# Side-chain swaps in a nanobody against finger millet thioredoxin

The binder covers a surface of thioredoxin from Eleusine coracana subsp. coracana that is made mostly of loops, bordered by helices and a strand, and includes the Trp-Cys-Gly-Pro stretch of the active site. All structures and outcomes here are computed predictions, untested by experiment.

Target: MLRISFRASVMAAGIADEKKPAVFYYTAVWCGPCRAIAPVISKLSDMYPSIPVYKVDIDMDGLGSKLGPLKIFSVPTFHFYHKGEKASEVVGADVKKLEAAMENLHK

Starting nanobody: QVKLQQSGGGLVQPGGSLRLSCAASESLDNLIKAGWYRQAPGNQRELVATITNDGILNYADSVKGRFTISRDNAKNTVYLQMNNLEPGDTAVYYCNLIVLEGTSRYVFYWGQGTQVTVSS

Computed backbone of the complex, before any changes:
Amino acid sequence: MLRISFRASVMAAGIADEKKPAVFYYTAVWCGPCRAIAPVISKLSDMYPSIPVYKVDIDMDGLGSKLGPLKIFSVPTFHFYHKGEKASEVVGADVKKLEAAMENLHK
Amino acid sequence: QVKLQQSGGGLVQPGGSLRLSCAASESLDNLIKAGWYRQAPGNQRELVATITNDGILNYADSVKGRFTISRDNAKNTVYLQMNNLEPGDTAVYYCNLIVLEGTSRYVFYWGQGTQVTVSS
């Protein structure tokens, strides 16, 4: 299930839940490629309901200072967490890589 | 890959002015947003000003009325004019450009940083 977050505290909560996989999807309203891949990530979220997907708008309150430390250098960017660690990432609107990364995280 | 070269910082007395420049190695045609951020010792990097490709401006409350962001597409350069500088403006200033690369993503480019020191 796709979950929407616009605050830095959700990013911290995702890290704090080390027992569950999670996906953080970094996006922006003005980002055309982000809008283009949104249906794909939504479908994948429904396909893998045990894996929460957090949609994080990079322009929201207080988040800008945290993008560097989180190594987010572009949008769309997907970070895949397993056991509290970043296991992989997908950078850009790449459907095949996104599908593969979700399947690998589910395994 | 876009490279950013910053210039224009330095030491200035309170009430003085400085103009920061951020020159891009490539055309700004694919730029969606440019900005200036600053980081004082012991603090997180904070937003100072942004300008979108369609000219929408945003300023931090602490600099509104004193600082002006602008861009010159012919020179591939973004500027920050800083007037009536105060000791609290002392920081390293970073320019940021957000640029569409290919058709798949917007990439965040950062300048190397420029020290601004406001001291008597």
């Amino acid at each position: 299930m796709l979950r929407i977050s616009f605050r830095a505290s959700v990013m911290a909560a995702g890290i704090a839940d080390e027992k569950k996989p999670a996906v953080f999807y970094y996006t922006a309203v003005w980002c055309g490629p982000c809008r283009a891949i949104a249906p794909v990530i939504s479908k994948l979220s429904d396909m893998y309901p045990s894996i929460p997907v957090y949609k994080v708008d990079i322009d929201m309150d207080g988040l800008g200072s945290k993008l560097g430390p989180l190594k987010i250098f572009s949008v769309p960017t997907f970070h895949f967490y397993h056991k509290g660690e970043k296991a992989s990432e997908v950078v850009g609107a790449d459907v095949k890589k996104l599908e593969a990364a979700m399947e690998n995280l589910h395994k | 890959q876009v490279k950013l070269q910053q210039s224009g910082g330095g030491l200035v007395q309170p009430g003085g002015s400085l103009r920061l420049s951020c020159a891009a190695s490539e055309s700004l045609d694919n730029l969606i947003k440019a900005g200036w951020y600053r980081q004082a010792p012991g603090n997180q990097r904070e937003l100072v000003a942004t300008i979108t490709n369609d000219g929408i401006l945003n300023y931090a409350d602490s600099v509104k009325g004193r600082f002006t962001i602008s861009r010159d597409n012919a020179k591939n350069t973004v500027y920050l004019q800083m007037n009536n500088l105060e000791p609290g403006d002392t920081a390293v200033y970073y320019c940021n450009l957000i640029v569409l690369e290919g058709t798949s993503r917007y990439v965040f480019y950062w300048g190397q940083g420029t020290q601004v020191t406001v001291s008597s």

Numbering is sequential along each chain rather than by an antibody scheme. Each candidate carries swaps in the binder and is compared with the template, the best design so far.

## Arg105Met/Tyr106Ile

In CDR3, Arg105 lies against target Val91 and Gly92. Tyr106 covers target Trp30, Cys31 and Pro33 and forms a backbone hydrogen bond with Val75. The pair is predicted to impair binding severely. No reliable pose emerges, and the lost charge or the lost ring could be responsible.

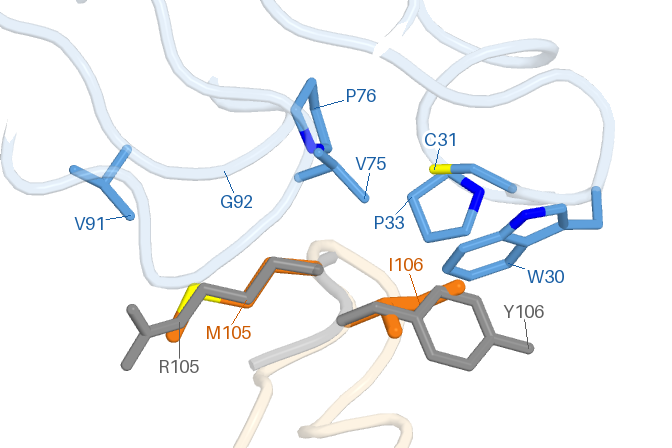
Arg105Met/Tyr106Ile near target Trp30, Pro33, Val91 and Gly92, with old side chains gray, new ones orange and target residues blue. Throughout, dashed lines are the polar contacts of just the one model drawn; the text counts only contacts that most of the models share.

## Arg105Leu/Phe108Tyr

Arg105 changes along with CDR3 Phe108, which contacts target Ile58, Ile72, Phe73, Ser74 and Val75 and hydrogen-bonds to the Phe73 backbone. Carrying these swaps, the binder is predicted to bind far worse than the template. Its placement is uncertain. A hydroxyl may suit this largely nonpolar pocket poorly, though Leu105 could also contribute.

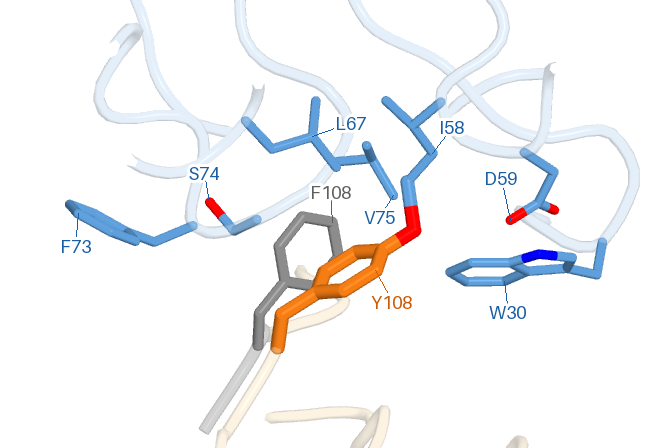
Phe108Tyr among target Ile58, Phe73, Ser74 and Val75.

## Thr103Ser/Ser104Asp

In CDR3, Thr103 grazes target Pro33, and Ser104 shares a backbone hydrogen bond with target Ala93. With this variant, binding is expected to increase, and it becomes the template. Ser103 still only grazes the proline. Asp104 keeps the bond and also rests against Ala93, while Arg105 leaves target Val91. The closer fit at Ala93 may help.

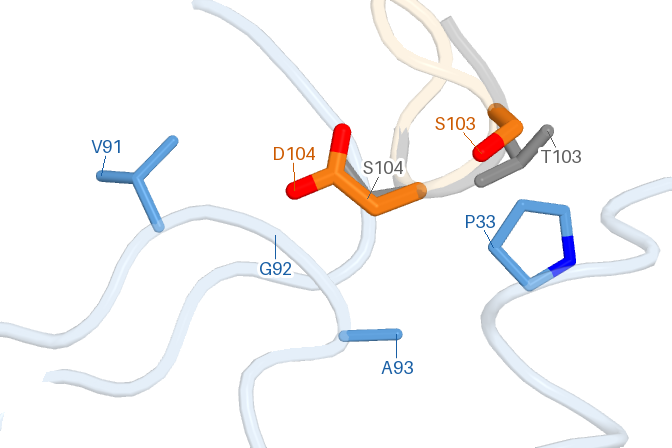
Thr103Ser/Ser104Asp beside target Pro33, Gly92 and Ala93.

## Ser103Val/Tyr106Leu

Ser103 skims target Pro33, and Tyr106 spans target Trp30, Cys31 and Pro33. In our computational screen, these swaps are predicted to weaken binding greatly. Both new residues keep the old contacts, although target Trp30 trades binder Ile32 for Phe108. The contacts do not explain so large a drop, but leucine may cover this surface less well than a flat ring.

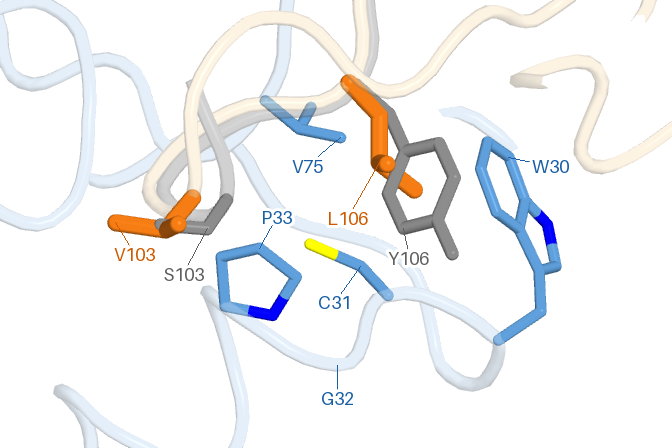
Ser103Val/Tyr106Leu beside target Trp30, Cys31 and Pro33.

## Tyr106Phe/Val107Tyr

Tyr106 sits on the target's active-site stretch, and its CDR3 neighbor Val107 touches target Ser74. Per the model, binding moves sharply downward. The complex has no dependable arrangement. Since phenylalanine keeps the ring, either the tyrosine hydroxyl matters or position 107 has little room for bulk.

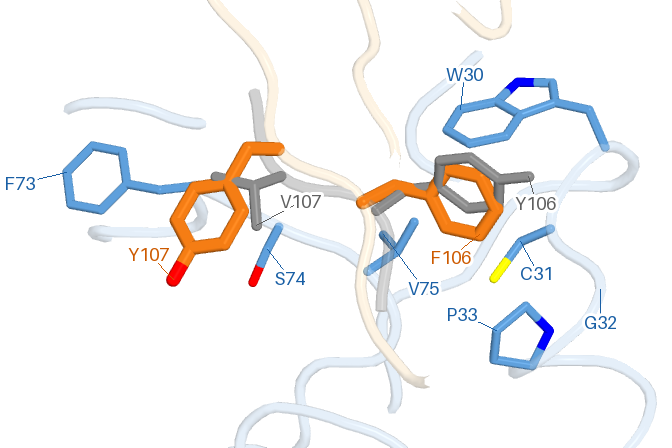
Tyr106Phe/Val107Tyr near target Trp30, Pro33 and Ser74.

## Leu31Phe/Asp104Ser

Leu31 in CDR1 has no steady target contact, while Asp104 touches and hydrogen-bonds to target Ala93. The pair is expected to impair binding. Phe31 makes no steady contact either. Ser104 keeps only the backbone bond, and Arg105 regains target Val91. This reverses the earlier contact changes and suggests that aspartate is preferable.

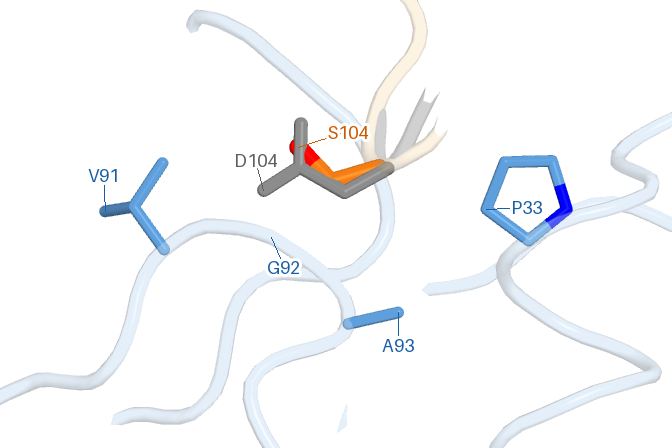
Asp104Ser beside target Val91, Gly92 and Ala93.

## Lys33Arg/Glu101Val

Lys33 in CDR1 forms a salt bridge with target Asp59 in the starting design, but in this template it only brushes Asp59 and Trp30. Glu101 in CDR3 has no steady contact. Carrying both swaps, the binder is predicted to bind better and becomes the template. Arg33 bridges to Asp59 and lies against Trp30, binder Leu100 contacts target Pro33, and Val101 stays uninvolved. Arginine's flat, charged tip plausibly serves both the carboxylate and the indole, although the two swaps are not separated.

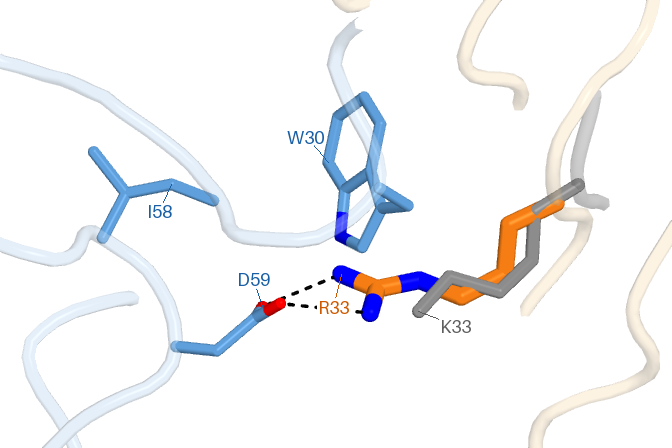
Lys33Arg beside target Trp30, Ile58 and Asp59.

## Arg33Lys/Phe108Asn

Arg33 engages target Trp30 and Asp59, and Phe108 fills the pocket around target Ile58 and Phe73. Binding of this variant is expected to decrease steeply. No credible pose is found. Earlier designs dock with Lys33, so the likelier cause is a small polar amide in a hydrophobic site.

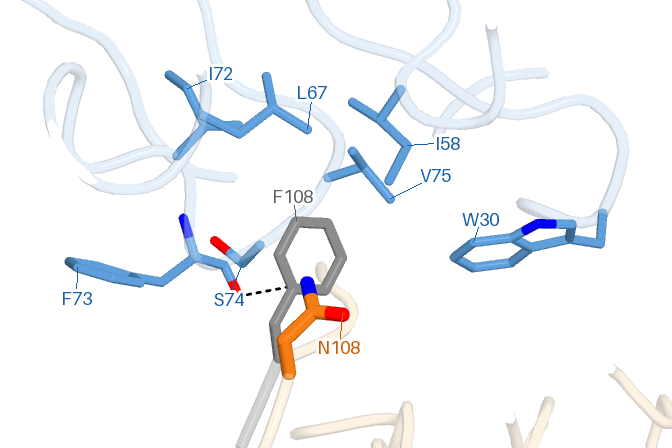
Phe108Asn among target Ile58, Ile72, Phe73 and Val75.

## Arg33Leu/Tyr106Ser

Both original residues touch target Trp30, with Arg33 also reaching Asp59 and Tyr106 reaching Cys31 and Pro33. Our screen predicts much weaker binding. The binder finds no convincing position, perhaps because leucine cannot form the salt bridge and serine is too small to replace the ring.

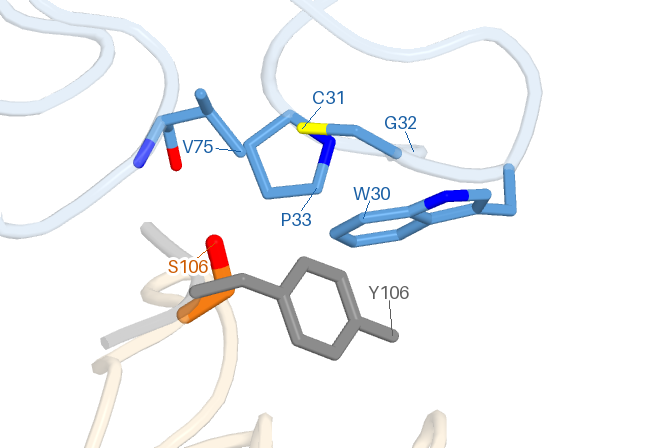
Tyr106Ser, laid onto the earlier design's pose, near target Trp30, Cys31 and Pro33.

## Ile32Tyr/Asp104Ser

Ile32 in CDR1 leans on target Trp30, and Asp104 bonds to the backbone of target Ala93. Modelled binding moves downward. Both contacts survive, but binder Leu100 loses target Pro33. A second decline with Ser104 again points toward aspartate, though Tyr32 may share responsibility.

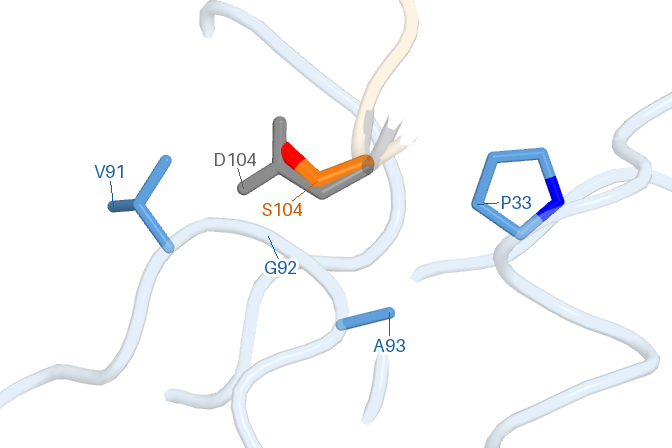
Asp104Ser near target Pro33, Gly92 and Ala93.

## Arg105Leu/Val107Leu

Arg105 rests on target Gly92, and Val107 on target Ser74. Together the swaps are predicted to impair binding heavily. The docking is unreliable even with Tyr106 and Phe108 intact, which suggests that the residues flanking the tyrosine matter beyond their modest contacts.

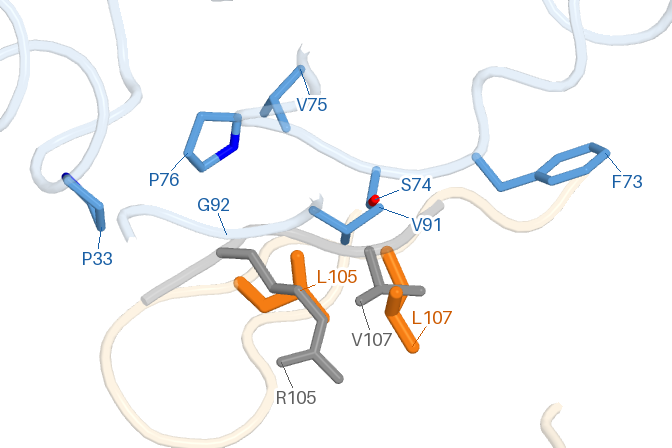
Arg105Leu/Val107Leu near target Ser74, Val91 and Gly92.

## Ile98Asn/Phe108Leu

Ile98 in CDR3 contacts target Trp30, and Phe108 occupies the hydrophobic pocket. With these swaps, the binder is predicted to bind worse than the template. Asn98 still touches Trp30. Leu108 keeps the backbone bond but loses target Ile72 and Val75, and Val107 leaves target Ser74. In the framework, Gln44 gives up its hydrogen bond to target Ser65 and meets Gly62, while binder Arg45 meets target Gly64. Leucine may underfill the pocket and let the binder shift.

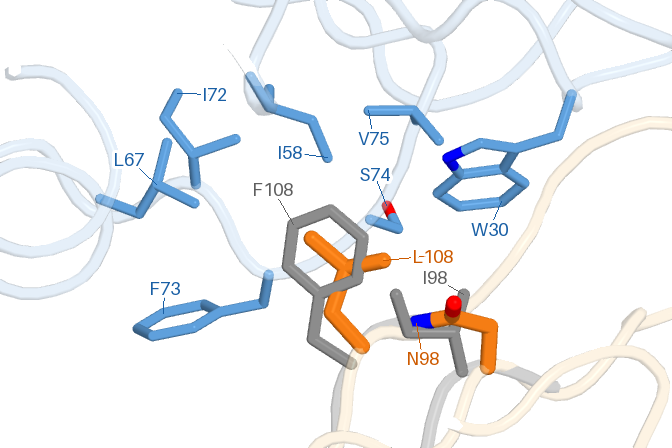
Ile98Asn/Phe108Leu near target Trp30, Ile58, Ile72 and Phe73.

## Arg33Asn/Arg105Thr

Arg33 meets target Trp30 and Asp59, and Arg105 meets target Gly92. Binding is expected to fall far below that of the template. No pose can be trusted. Both replacements are short and neutral, so lost reach or charge at either site may be the cause.

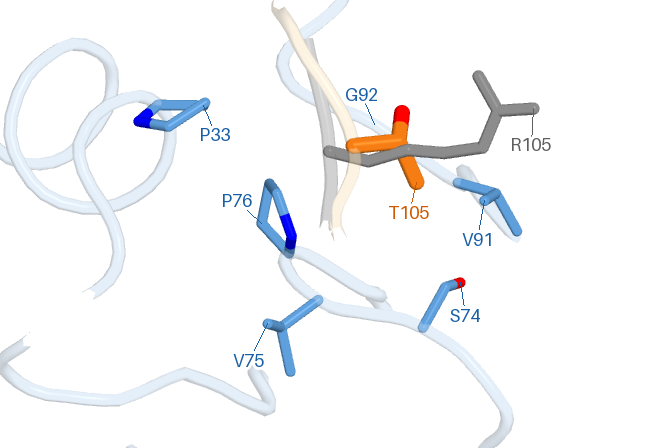
Arg105Thr near target Pro76, Val91 and Gly92.

## Ile98Met/Phe108Ser

Ile98 borders target Trp30, while Phe108 lies along target Ile72 to Val75. The screen predicts greatly weakened binding. The binder's position is unresolved. Methionine remains hydrophobic, so the more likely problem is that serine leaves the pocket nearly empty.

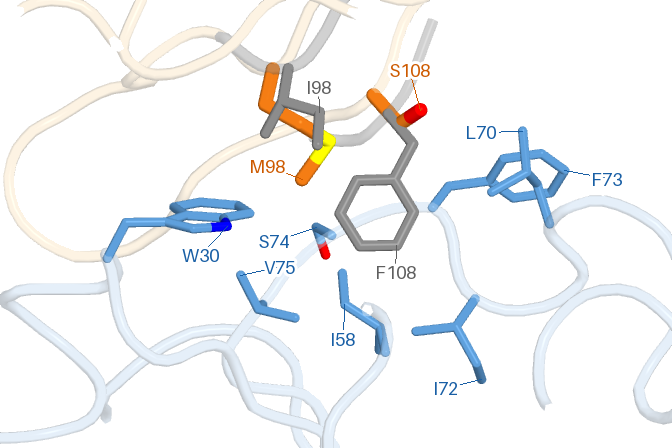
Ile98Met/Phe108Ser near target Trp30, Ile58 and Phe73.

## Asp104Met/Phe108Leu

Asp104 and Phe108 hold CDR3 to the backbones of target Ala93 and Phe73, respectively. Per the model, binding moves far downward. No well-defined complex results. The other Leu108 candidate still docks, so Met104 may add a penalty of its own.

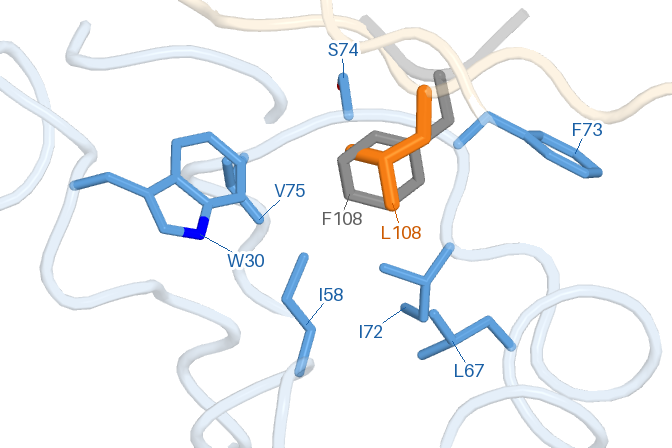
Phe108Leu among target Ile58, Ile72, Phe73 and Val75.

## Ile32His/Asn53Ser

Ile32 touches target Trp30, and Asn53 in CDR2 has no steady contact. The pair is predicted to improve binding, and this candidate becomes the template. His32 stays against Trp30, Ser53 gains no steady contact, and Val107 loses target Ser74. A compact ring may suit the indole, but the contacts do not account for the gain.

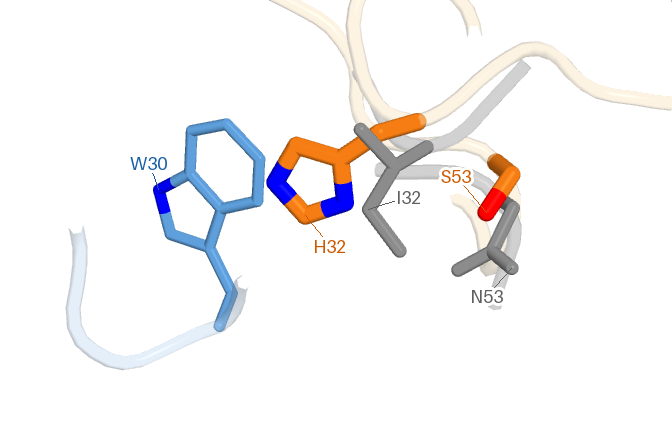
Ile32His/Asn53Ser, shown with target Trp30.

## The resulting design

The best design carries Ile32His/Lys33Arg/Asn53Ser/Glu101Val/Thr103Ser/Ser104Asp. It is predicted to bind far better than the starting nanobody, with a confidently modelled interface.

Final sequence: QVKLQQSGGGLVQPGGSLRLSCAASESLDNLHRAGWYRQAPGNQRELVATITSDGILNYADSVKGRFTISRDNAKNTVYLQMNNLEPGDTAVYYCNLIVLVGSDRYVFYWGQGTQVTVSS

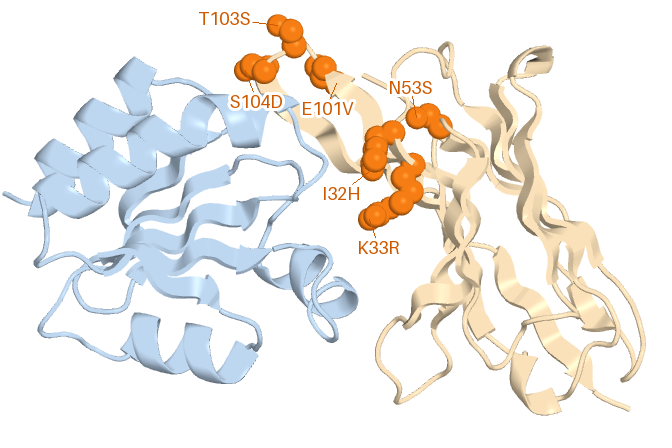
The final complex, with the target pale blue, the binder pale orange and side chains that differ from the start as orange spheres.

## What this target wants

The predictions favor a CDR3 that hydrogen-bonds through its backbone, from positions 104, 106 and 108 to target Ala93, Val75 and Phe73. They favor tyrosine at 106 over target Trp30, Cys31 and Pro33, and phenylalanine at 108 in the pocket around target Ile58. Alongside these, they prefer aspartate at 104, arginine at 105 and a compact valine at 107.

Around target Trp30, the favored binder has His32 and Ile98, with Arg33 forming a salt bridge to target Asp59. Framework Gln44 adds a hydrogen bond to target Ser65.

The predictions argue against replacing Arg105, Tyr106 or Phe108, even with similar residues, and against enlarging Val107 or removing the positive charge at 33. Every swap comes paired with another, so these preferences are inferred from recurring patterns, and those at 32 and 98 are especially tentative.